Scientist: The surface our nanobody covers is a helix, a neighboring strand and nearby loops on the F subunit of a vacuolar H+-transporting two-sector ATPase from Methanomicrobiales. Numbering is sequential along each chain, with no antibody scheme.

The target is: MKVVLLGPQRMVMGFLLGGIHEGYVCEDTEESKKRLEECLVEPDIGIILISQSVADLIPDRVYAARTSPRMIPVVSVIPDEMRRPDTCGV

The starting binder is: QVQLQESGGGLVQAGGSLRLSCAASGNIHHINAMGWYRQAPGKEREFVASILDDGEIDYADSVKGRFTISRDNAKNTVYLQMNSLKPEDTAVYYCAVFMLDKDIPNKINRYWGQGTQVTVSS

Backbone model:
């Protein structure tokens, strides 16, 4: 099961350097909607991390994804982070 | 399509220095970041250093002040200058390159090298 991040470029780079599986740079509403919808239907993705800044662009879509009766993927909103996370998952 | 070639590993006495190189070749576009990781026997691969396309550099706490990362954009090559080496630096060192996916917009992929052995004797 993959962990993916939707977020701004610096946050995506930091999480990728920290070992997450995939990162998508999302900086506007349309990109954010499209990436979230595509990630929600990917069978290999178990966790979708969404930066607060991206979630603020698409709050209705994030709410719908987080309240879906599906158990997977788990959608979690996290604060924007500009440095490499301490966790190393490579 | 993307291939990474590490070099510069070897055996060195504690307190010594080594310089690692990693050249990226193949279907190279814009490289968003390059970095070094290492894996000691029985341990998980850990972050060592990174350099982003805007020049921002980061180091693991264990190597700060001893290791220096740099890159030559014209050669798509990243270097790791390792000074004041300690036995605990013994590991296989891996190069990593981060680039946008060719087909999927906004996705960034990570590519690994084969690794080069660094052994620091006491």
């Amino acid at each position: 099961m993959k962990v993916v991040l939707l977020g701004p470029q610096r946050m995506v780079m930091g999480f990728l350097l920290g070992g997450i599986h995939e990162g998508y740079v999302c900086e506007d509403t349309e990109e954010s909607k499209k990436r979230l919808e595509e990630c929600l239907v990917e069978p290999d993705i178990g966790i979708i991390l969404i930066s607060q800044s991206v979630a603020d662009l698409i709050p209705d879509r994030v709410y719908a994804a987080r309240t879906s009766p599906r158990m997977i993927p788990v959608v979690s909103v996290i604060p924007d982070e500009m440095r490499r996370p301490d966790t190393c998952g490579v | 399509q993307v291939q990474l070639q590490e070099s510069g590993g070897g055996l060195v006495q504690a307190g010594g220095s080594l310089r690692l190189s990693c050249a990226a070749s193949g279907n190279i576009h814009h490289i968003n970041a390059m970095g070094w990781y290492r894996q000691a026997p029985g341990k998980e691969r850990e972050f060592v250093a990174s350099i982003l396309d805007d020049g921002e550099i980061d180091y693991a706490d264990s190597v700060k002040g001893r290791f220096t990362i740099s890159r030559d954009n014209a050669k798509n090559t990243v270097y790791l200058q390792m000074n004041s080496l300690k036995p605990e630096d013994t590991a296989v060192y891996y190069c990593a390159v981060f680039m946008l996916d060719k087909d999927i917009p906004n996705k960034i992929n990570r590519y690994w090298g084969q690794g080069t052995q660094v052994t620091v004797s006491s």

Colleague: The target's helix offers hydrophobic M13, L16 and L17, its strand offers G23, Y24 and V25, and R10 and R84 add positive charge. All structures and binding effects here are computed, with no experimental measurement behind them. Each variant is compared with the parent, the best design so far.

Scientist: In the binder, CDR2's Y59 has no steady contact, and CDR3's R110 grazes the target's L16, G19 and I20. Is Y59K/R110N tolerated without loss of affinity?

Colleague: No, predicted affinity drops sharply. Neither new residue holds a contact. Asparagine may be too short to reach the target, but such light contacts hardly explain the drop, and Y59K could contribute.

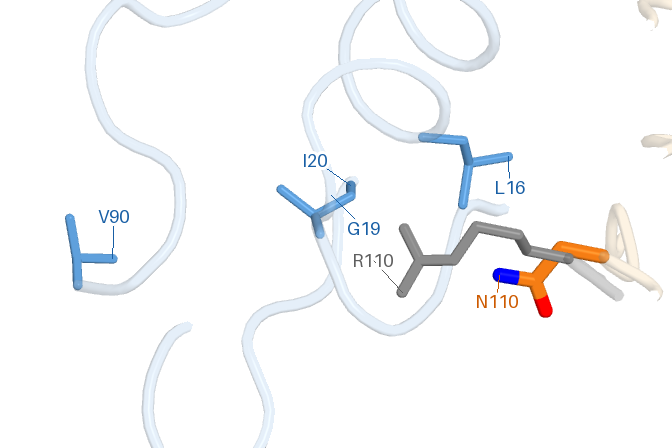
R110N, with the old side chain gray, the new one orange, and target residues L16, G19, I20 and V90 blue. Here and below, any dashes link polar atoms that lie close in one sampled model; the discussion ignores those that don't recur across predictions.

Scientist: CDR2's D54 forms a salt bridge with the target's R10. CDR3's I108 packs against M13, L16 and V25 and shares a backbone hydrogen bond with G23. Tell me whether D54Y/I108V leaves binding better or worse.

Colleague: Much worse, by prediction, and no reliable docking arrangement emerges. Removing a charge and shortening a central hydrophobic side chain could each be responsible.

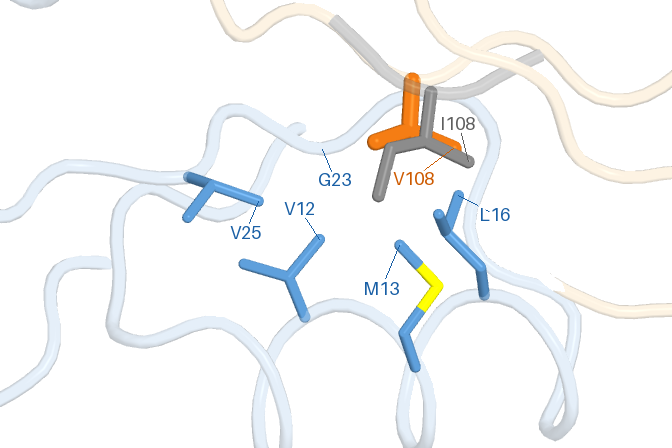
I108V beside the target's M13, L16, G23 and V25.

Scientist: I104 in CDR3 only brushes the target's Y24 and R35. Is the I104E variant a stronger binder?

Colleague: No, it is predicted to be weaker. Glutamate brushes the same pair without a salt bridge to R35, though the binder's R110 gains a hydrogen bond to I20's backbone. The unpaired charge may cost more to shield from water than it returns.

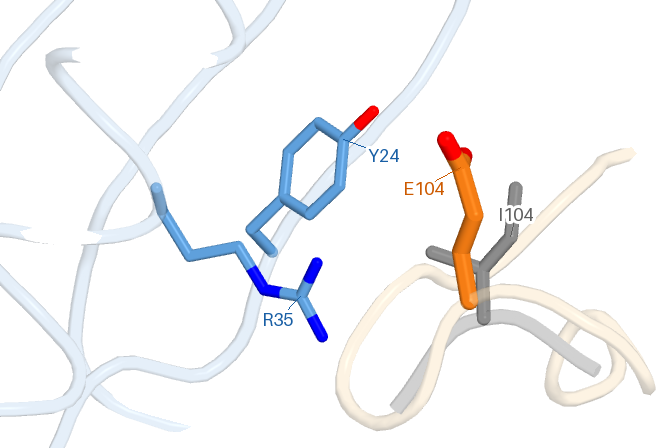
I104E near the target's Y24 and R35.

Scientist: Also in CDR3, D103 has no lasting contact, while N106 rests on the target's V25 and hydrogen-bonds to its backbone. Is D103Y/N106G tolerated?

Colleague: Yes, and predicted affinity even improves, so this becomes the parent. Y103 makes no steady contact, and G106 keeps only the backbone-to-backbone bond with V25. The binder's R110 gains a bond to I20's backbone, while K107 loses its packing and salt bridge with the target's E22. Glycine may let the loop settle more comfortably, but this pair alone cannot assign credit.

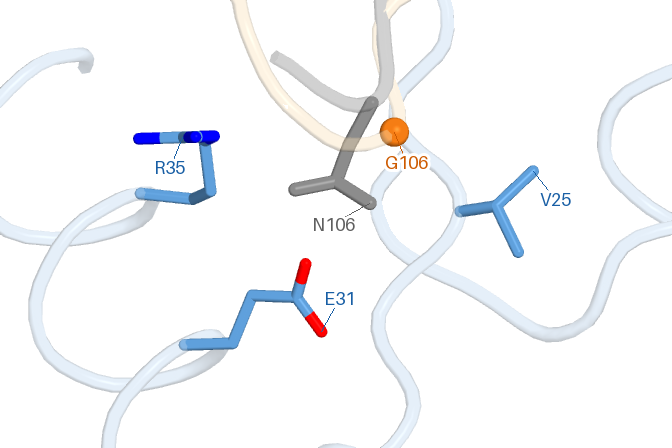
N106G with the target's V25, E31 and R35.

Scientist: G106 now has that backbone bond, and its neighbor K107 lies against the target's Y24. Tell me whether the G106M/K107I variant grips the target more or less tightly than the parent.

Colleague: Less tightly, in the prediction. M106 adds packing with V25, E31 and R35, I107 stays on Y24, and the binder's A33 and L52 gain helix contacts. However, I108 loses its backbone bond to G23, so the added packing may disturb the loop's fit along the strand.

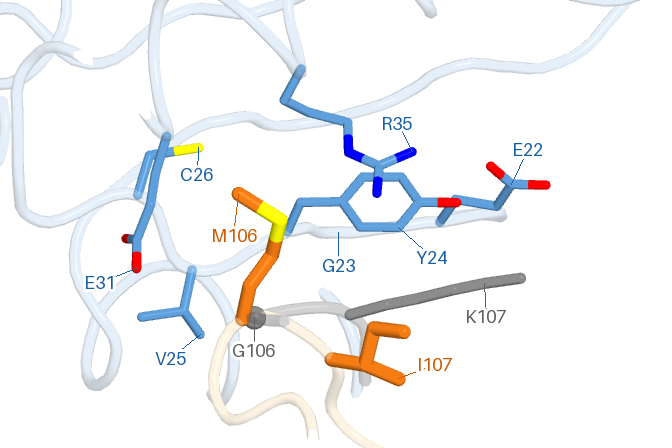
G106M/K107I beside the target's Y24, V25, E31 and R35.

Scientist: CDR2's D58 forms a salt bridge with the target's R84, and G106 bonds to V25. Is D58E/G106I a stronger binder?

Colleague: No, it is computed to be far weaker. E58 only skims R83 and R84. I106 keeps the backbone bond and meets Y24 and E31, and salt bridges appear from the binder's D54 to R10 and K107 to E22. The lost R84 bridge or a branched residue constraining the loop could outweigh those gains.

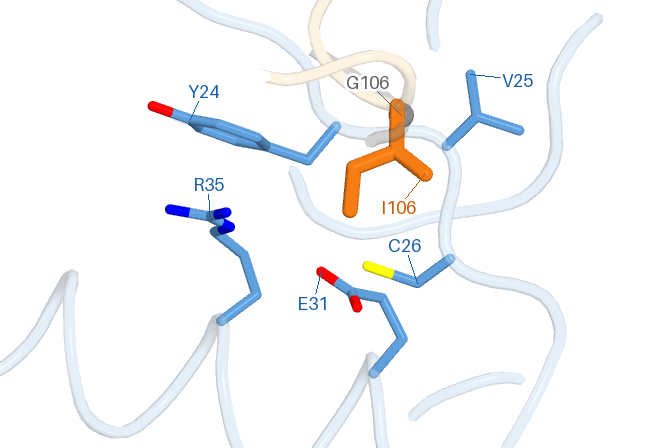
G106I with the target's Y24, V25 and E31.

Scientist: In this parent, D54 makes only glancing contact with the target's R10. Is D54P tolerated?

Colleague: No, some predicted affinity is lost. P54 has no steady contact, although the binder's L52 gains packing on L17. Proline restricts the backbone and lacks an amide hydrogen, which may distort CDR2.

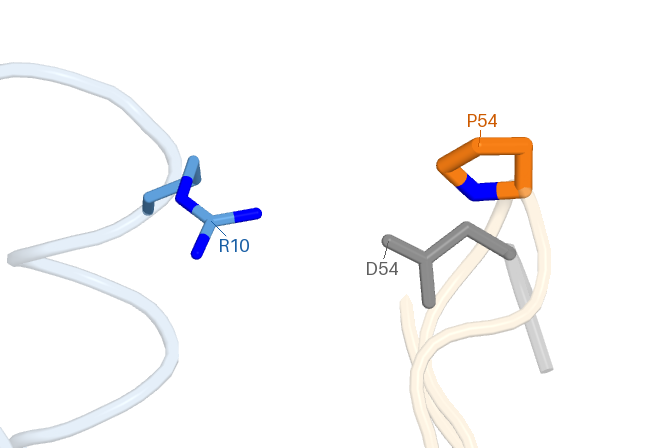
D54P near the target's R10.

Scientist: CDR1's A33 lightly touches the target's M13 and L17, and R110 now hydrogen-bonds to the backbone of L16 and I20. Tell me whether A33F/R110T helps or hurts.

Colleague: It hurts predicted binding badly, leaving no trustworthy placement of the binder. Phenylalanine may crowd the helix, and threonine probably cannot reach the backbone oxygens that arginine does. Either could be the cause.

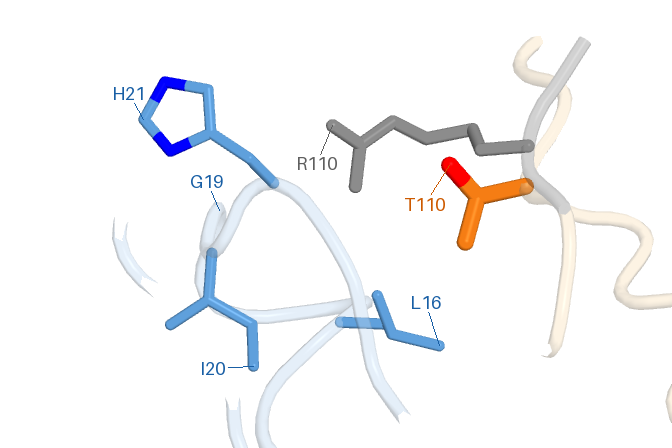
R110T with the target's L16, G19, I20 and H21.

Scientist: Take D58, paired with the target's R84, and G106, bonded to V25, again. Is D58E/G106S stronger than the parent?

Colleague: No, weaker by prediction. S106 retains the backbone bond, packs against V25 and E31, and hydrogen-bonds to E31, while K107 regains E22. But E58 has no steady contact, suggesting that the R84 bridge depends on length as well as charge. Serine may share the blame.

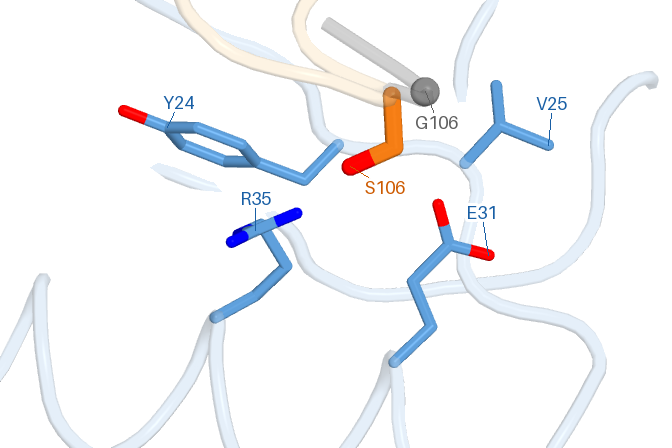
G106S beside the target's V25 and E31.

Scientist: I104 grazes the target's Y24 and R35, and K107 leans on Y24. Does affinity survive I104Y/K107Q?

Colleague: Not intact; the prediction is weaker. Y104 just brushes R35, and Q107 stays on Y24. The binder's A33 gains helix packing and D54 bridges to R10, but I108 again loses its bond to G23. That may matter more than the gains.

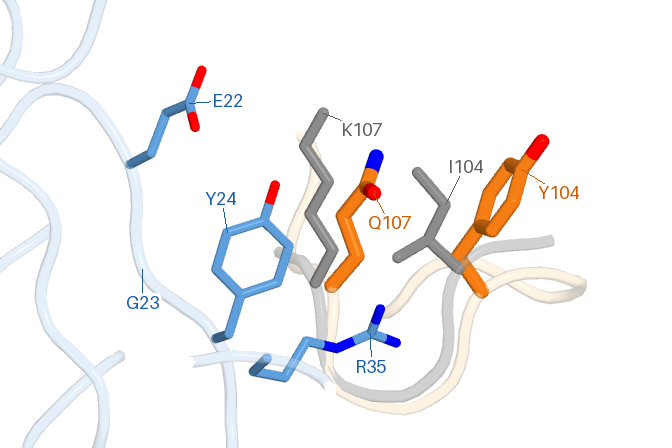
I104Y/K107Q near the target's G23, Y24 and R35.

Scientist: G106N restores asparagine where glycine bonds to the target's V25, leaving Y103 in place. Is binding better or worse?

Colleague: Worse, as modelled. N106 keeps that bond, packs against V25 and hydrogen-bonds to E31, and the D54–R10 and K107–E22 bridges return. This isolates glycine as beneficial despite its fewer contacts, perhaps because it permits a backbone shape that other residues find strained.

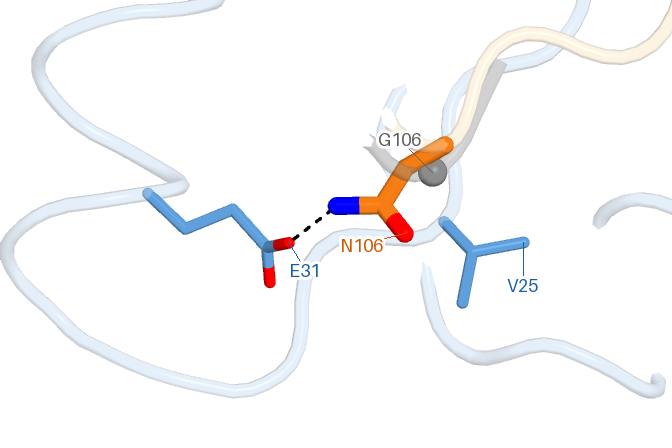
G106N with the target's V25 and E31.

Scientist: S50 in CDR2 sits against the target's L17. Is S50L a stronger binder?

Colleague: No, it is expected to be weaker. The binder shifts, and L50 merely grazes M13. Its N32 gains contacts with Q9 and its A33 with M13, but Y37 and R110 lose bonds to the backbone of L17 and I20, respectively, and I108 leaves M13. Leucine seems too large for this space.

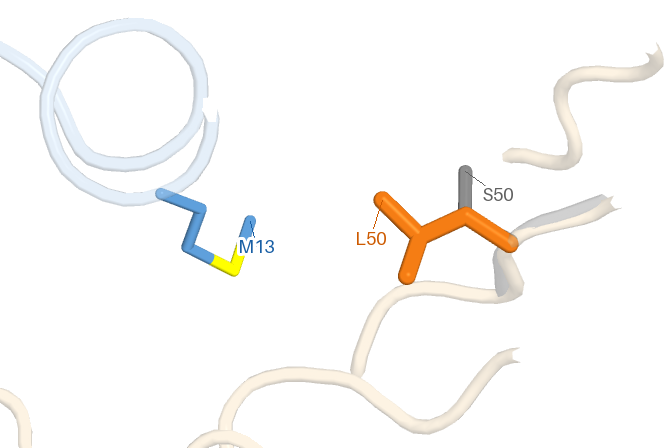
S50L near the target's M13, with the old binder laid onto the new pose.

Scientist: CDR1's N32 packs against the target's M13, and D54 skims R10. Is N32L/D54T tolerated?

Colleague: Yes, with predicted affinity about unchanged, and the parent stays. L32 also rests on M13, while T54 has no steady contact. Neither original side chain seems essential here, unless the two effects cancel.

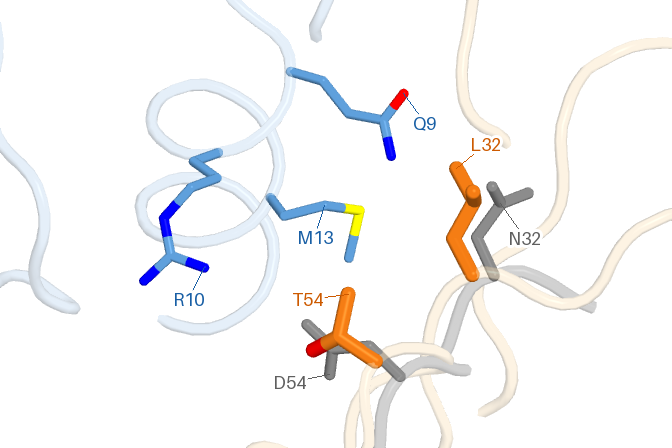
N32L/D54T with the target's Q9, R10 and M13.

Scientist: CDR2's E56 forms a salt bridge with the target's R10, and K107 lies on Y24. Tell me how E56N/K107P compares.

Colleague: Predicted binding is far worse. N56 loses steady contact, although P107 stays on Y24 and the binder's L100 gains packing on Q9 and V25. Losing the charge is a plausible cause, as is stiffening CDR3 with proline.

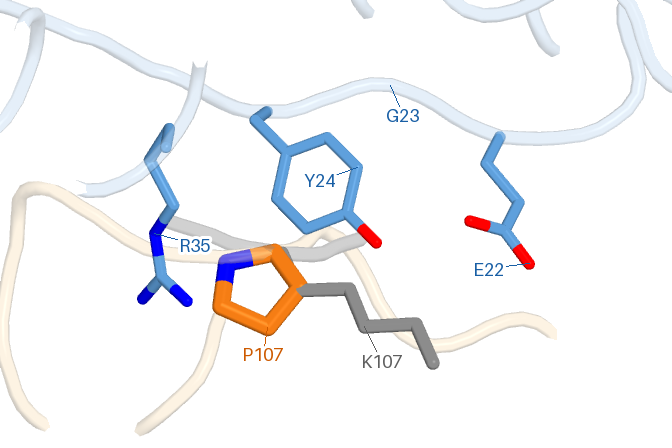
K107P beside the target's E22, G23 and Y24.

Scientist: Next to E56 and its bridge to the target's R10, I57 has no steady contact. Is E56D/I57T stronger?

Colleague: Yes, it is predicted to be stronger and becomes the parent. D56 keeps the bridge, and T57 stays clear of the target. The binder's L52 gains packing on R10, and A33 on M13. The shorter acid may draw the surfaces together, or threonine may suit CDR2's shape; their effects are not separated.

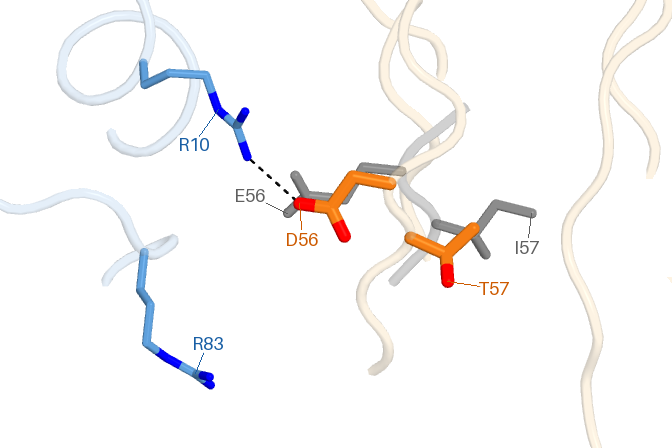
E56D/I57T near the target's R10 and R83.

Scientist: D56 and D58 now pair with the target's R10 and R84, respectively. Is D56H/D58E tolerated?

Colleague: No, computed affinity falls steeply. Neither replacement holds a contact, and the new A33 and L52 packing disappears, though I104 settles against Y24. Mostly neutral histidine and a longer acid probably leave both arginines poorly matched.

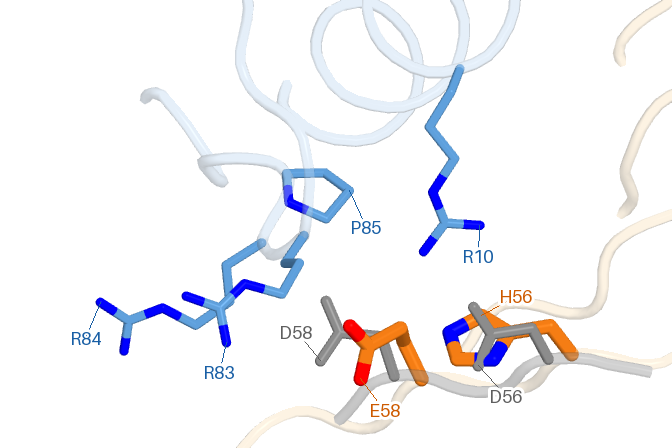
D56H/D58E with the target's R10, R83 and R84.

Scientist: G106 still has just its backbone bond to the target's V25. Does G106R leave binding better or worse?

Colleague: Far worse, according to the prediction. R106 keeps that bond, adds another to V25's backbone, packs against V25 and E31, and forms salt bridges with E27 and E31. K107 regains E22, while A33 leaves M13. The contacts do not explain so large a loss, but it fits a need for glycine's backbone freedom.

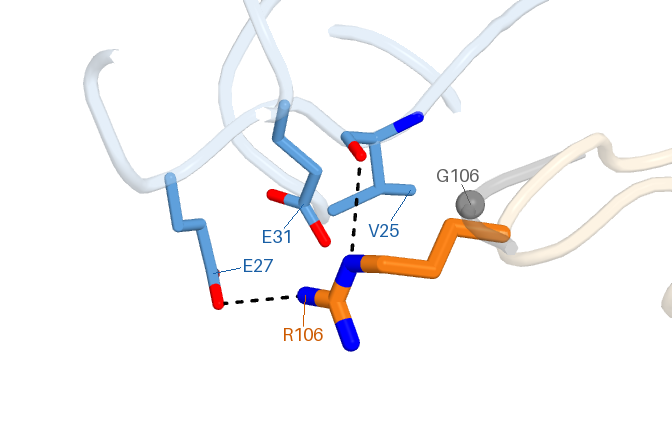
G106R with the target's V25, E27 and E31.

Scientist: L100 in CDR3 only just reaches the target's V25. Is L100F a stronger binder?

Colleague: Yes, stronger by prediction, and it is carried forward. F100 packs against both Q9 and V25. Its broad ring probably fills space between helix and strand that leucine leaves open.

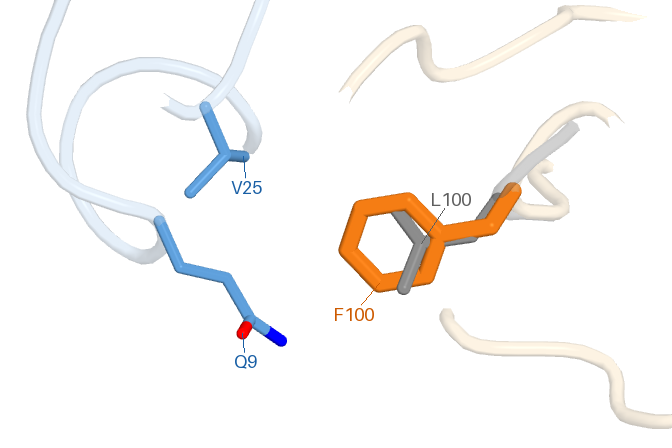
L100F beside the target's Q9 and V25.

Scientist: Which design is best overall?

Colleague: The one carrying E56D/I57T/L100F/D103Y/N106G. It is predicted to bind far better than the start, with a confidently modelled interface.

Its sequence is: QVQLQESGGGLVQAGGSLRLSCAASGNIHHINAMGWYRQAPGKEREFVASILDDGDTDYADSVKGRFTISRDNAKNTVYLQMNSLKPEDTAVYYCAVFMFDKYIPGKINRYWGQGTQVTVSS

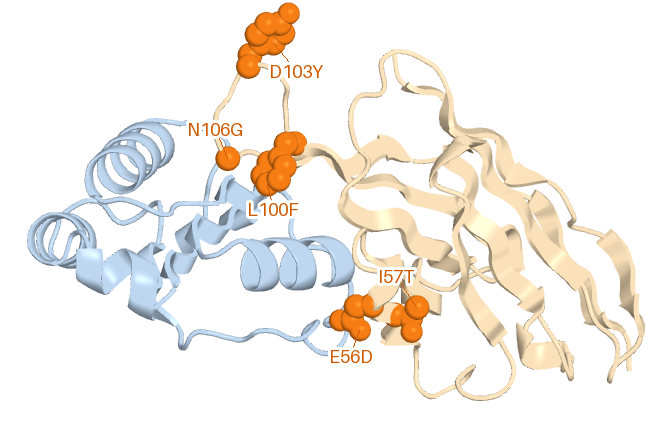
The final complex, with the target pale blue, the binder pale orange, and side chains that differ from the start as orange spheres.

Scientist: What does this target want from a binder?

Colleague: The predictions favor hydrophobic cover across its helix and strand. The binder's F98 meets M13, L16 and L17, I108 meets M13, L16 and V25, and F100 spans Q9 and V25. Small residues fit beside the helix, with S50 on L17 and A33 on M13.

They also favor bonds to the target's backbone, from the binder's G106 to V25, I108 to G23, Y37 to L17, and R110 to L16 and I20. Its arginines suit short acids, with D56 and the more dispensable D54 at R10, and D58 at R84. L52 and F47, respectively, pack against those arginines.

The predictions argue against replacing glycine at binder position 106, even to gain contacts, and against leucine at 50, proline at 54 or glutamate at 104. Variants that lengthen D58, remove the acid at 56 or replace K107 or R110 also fare worse, though always alongside a second mutation.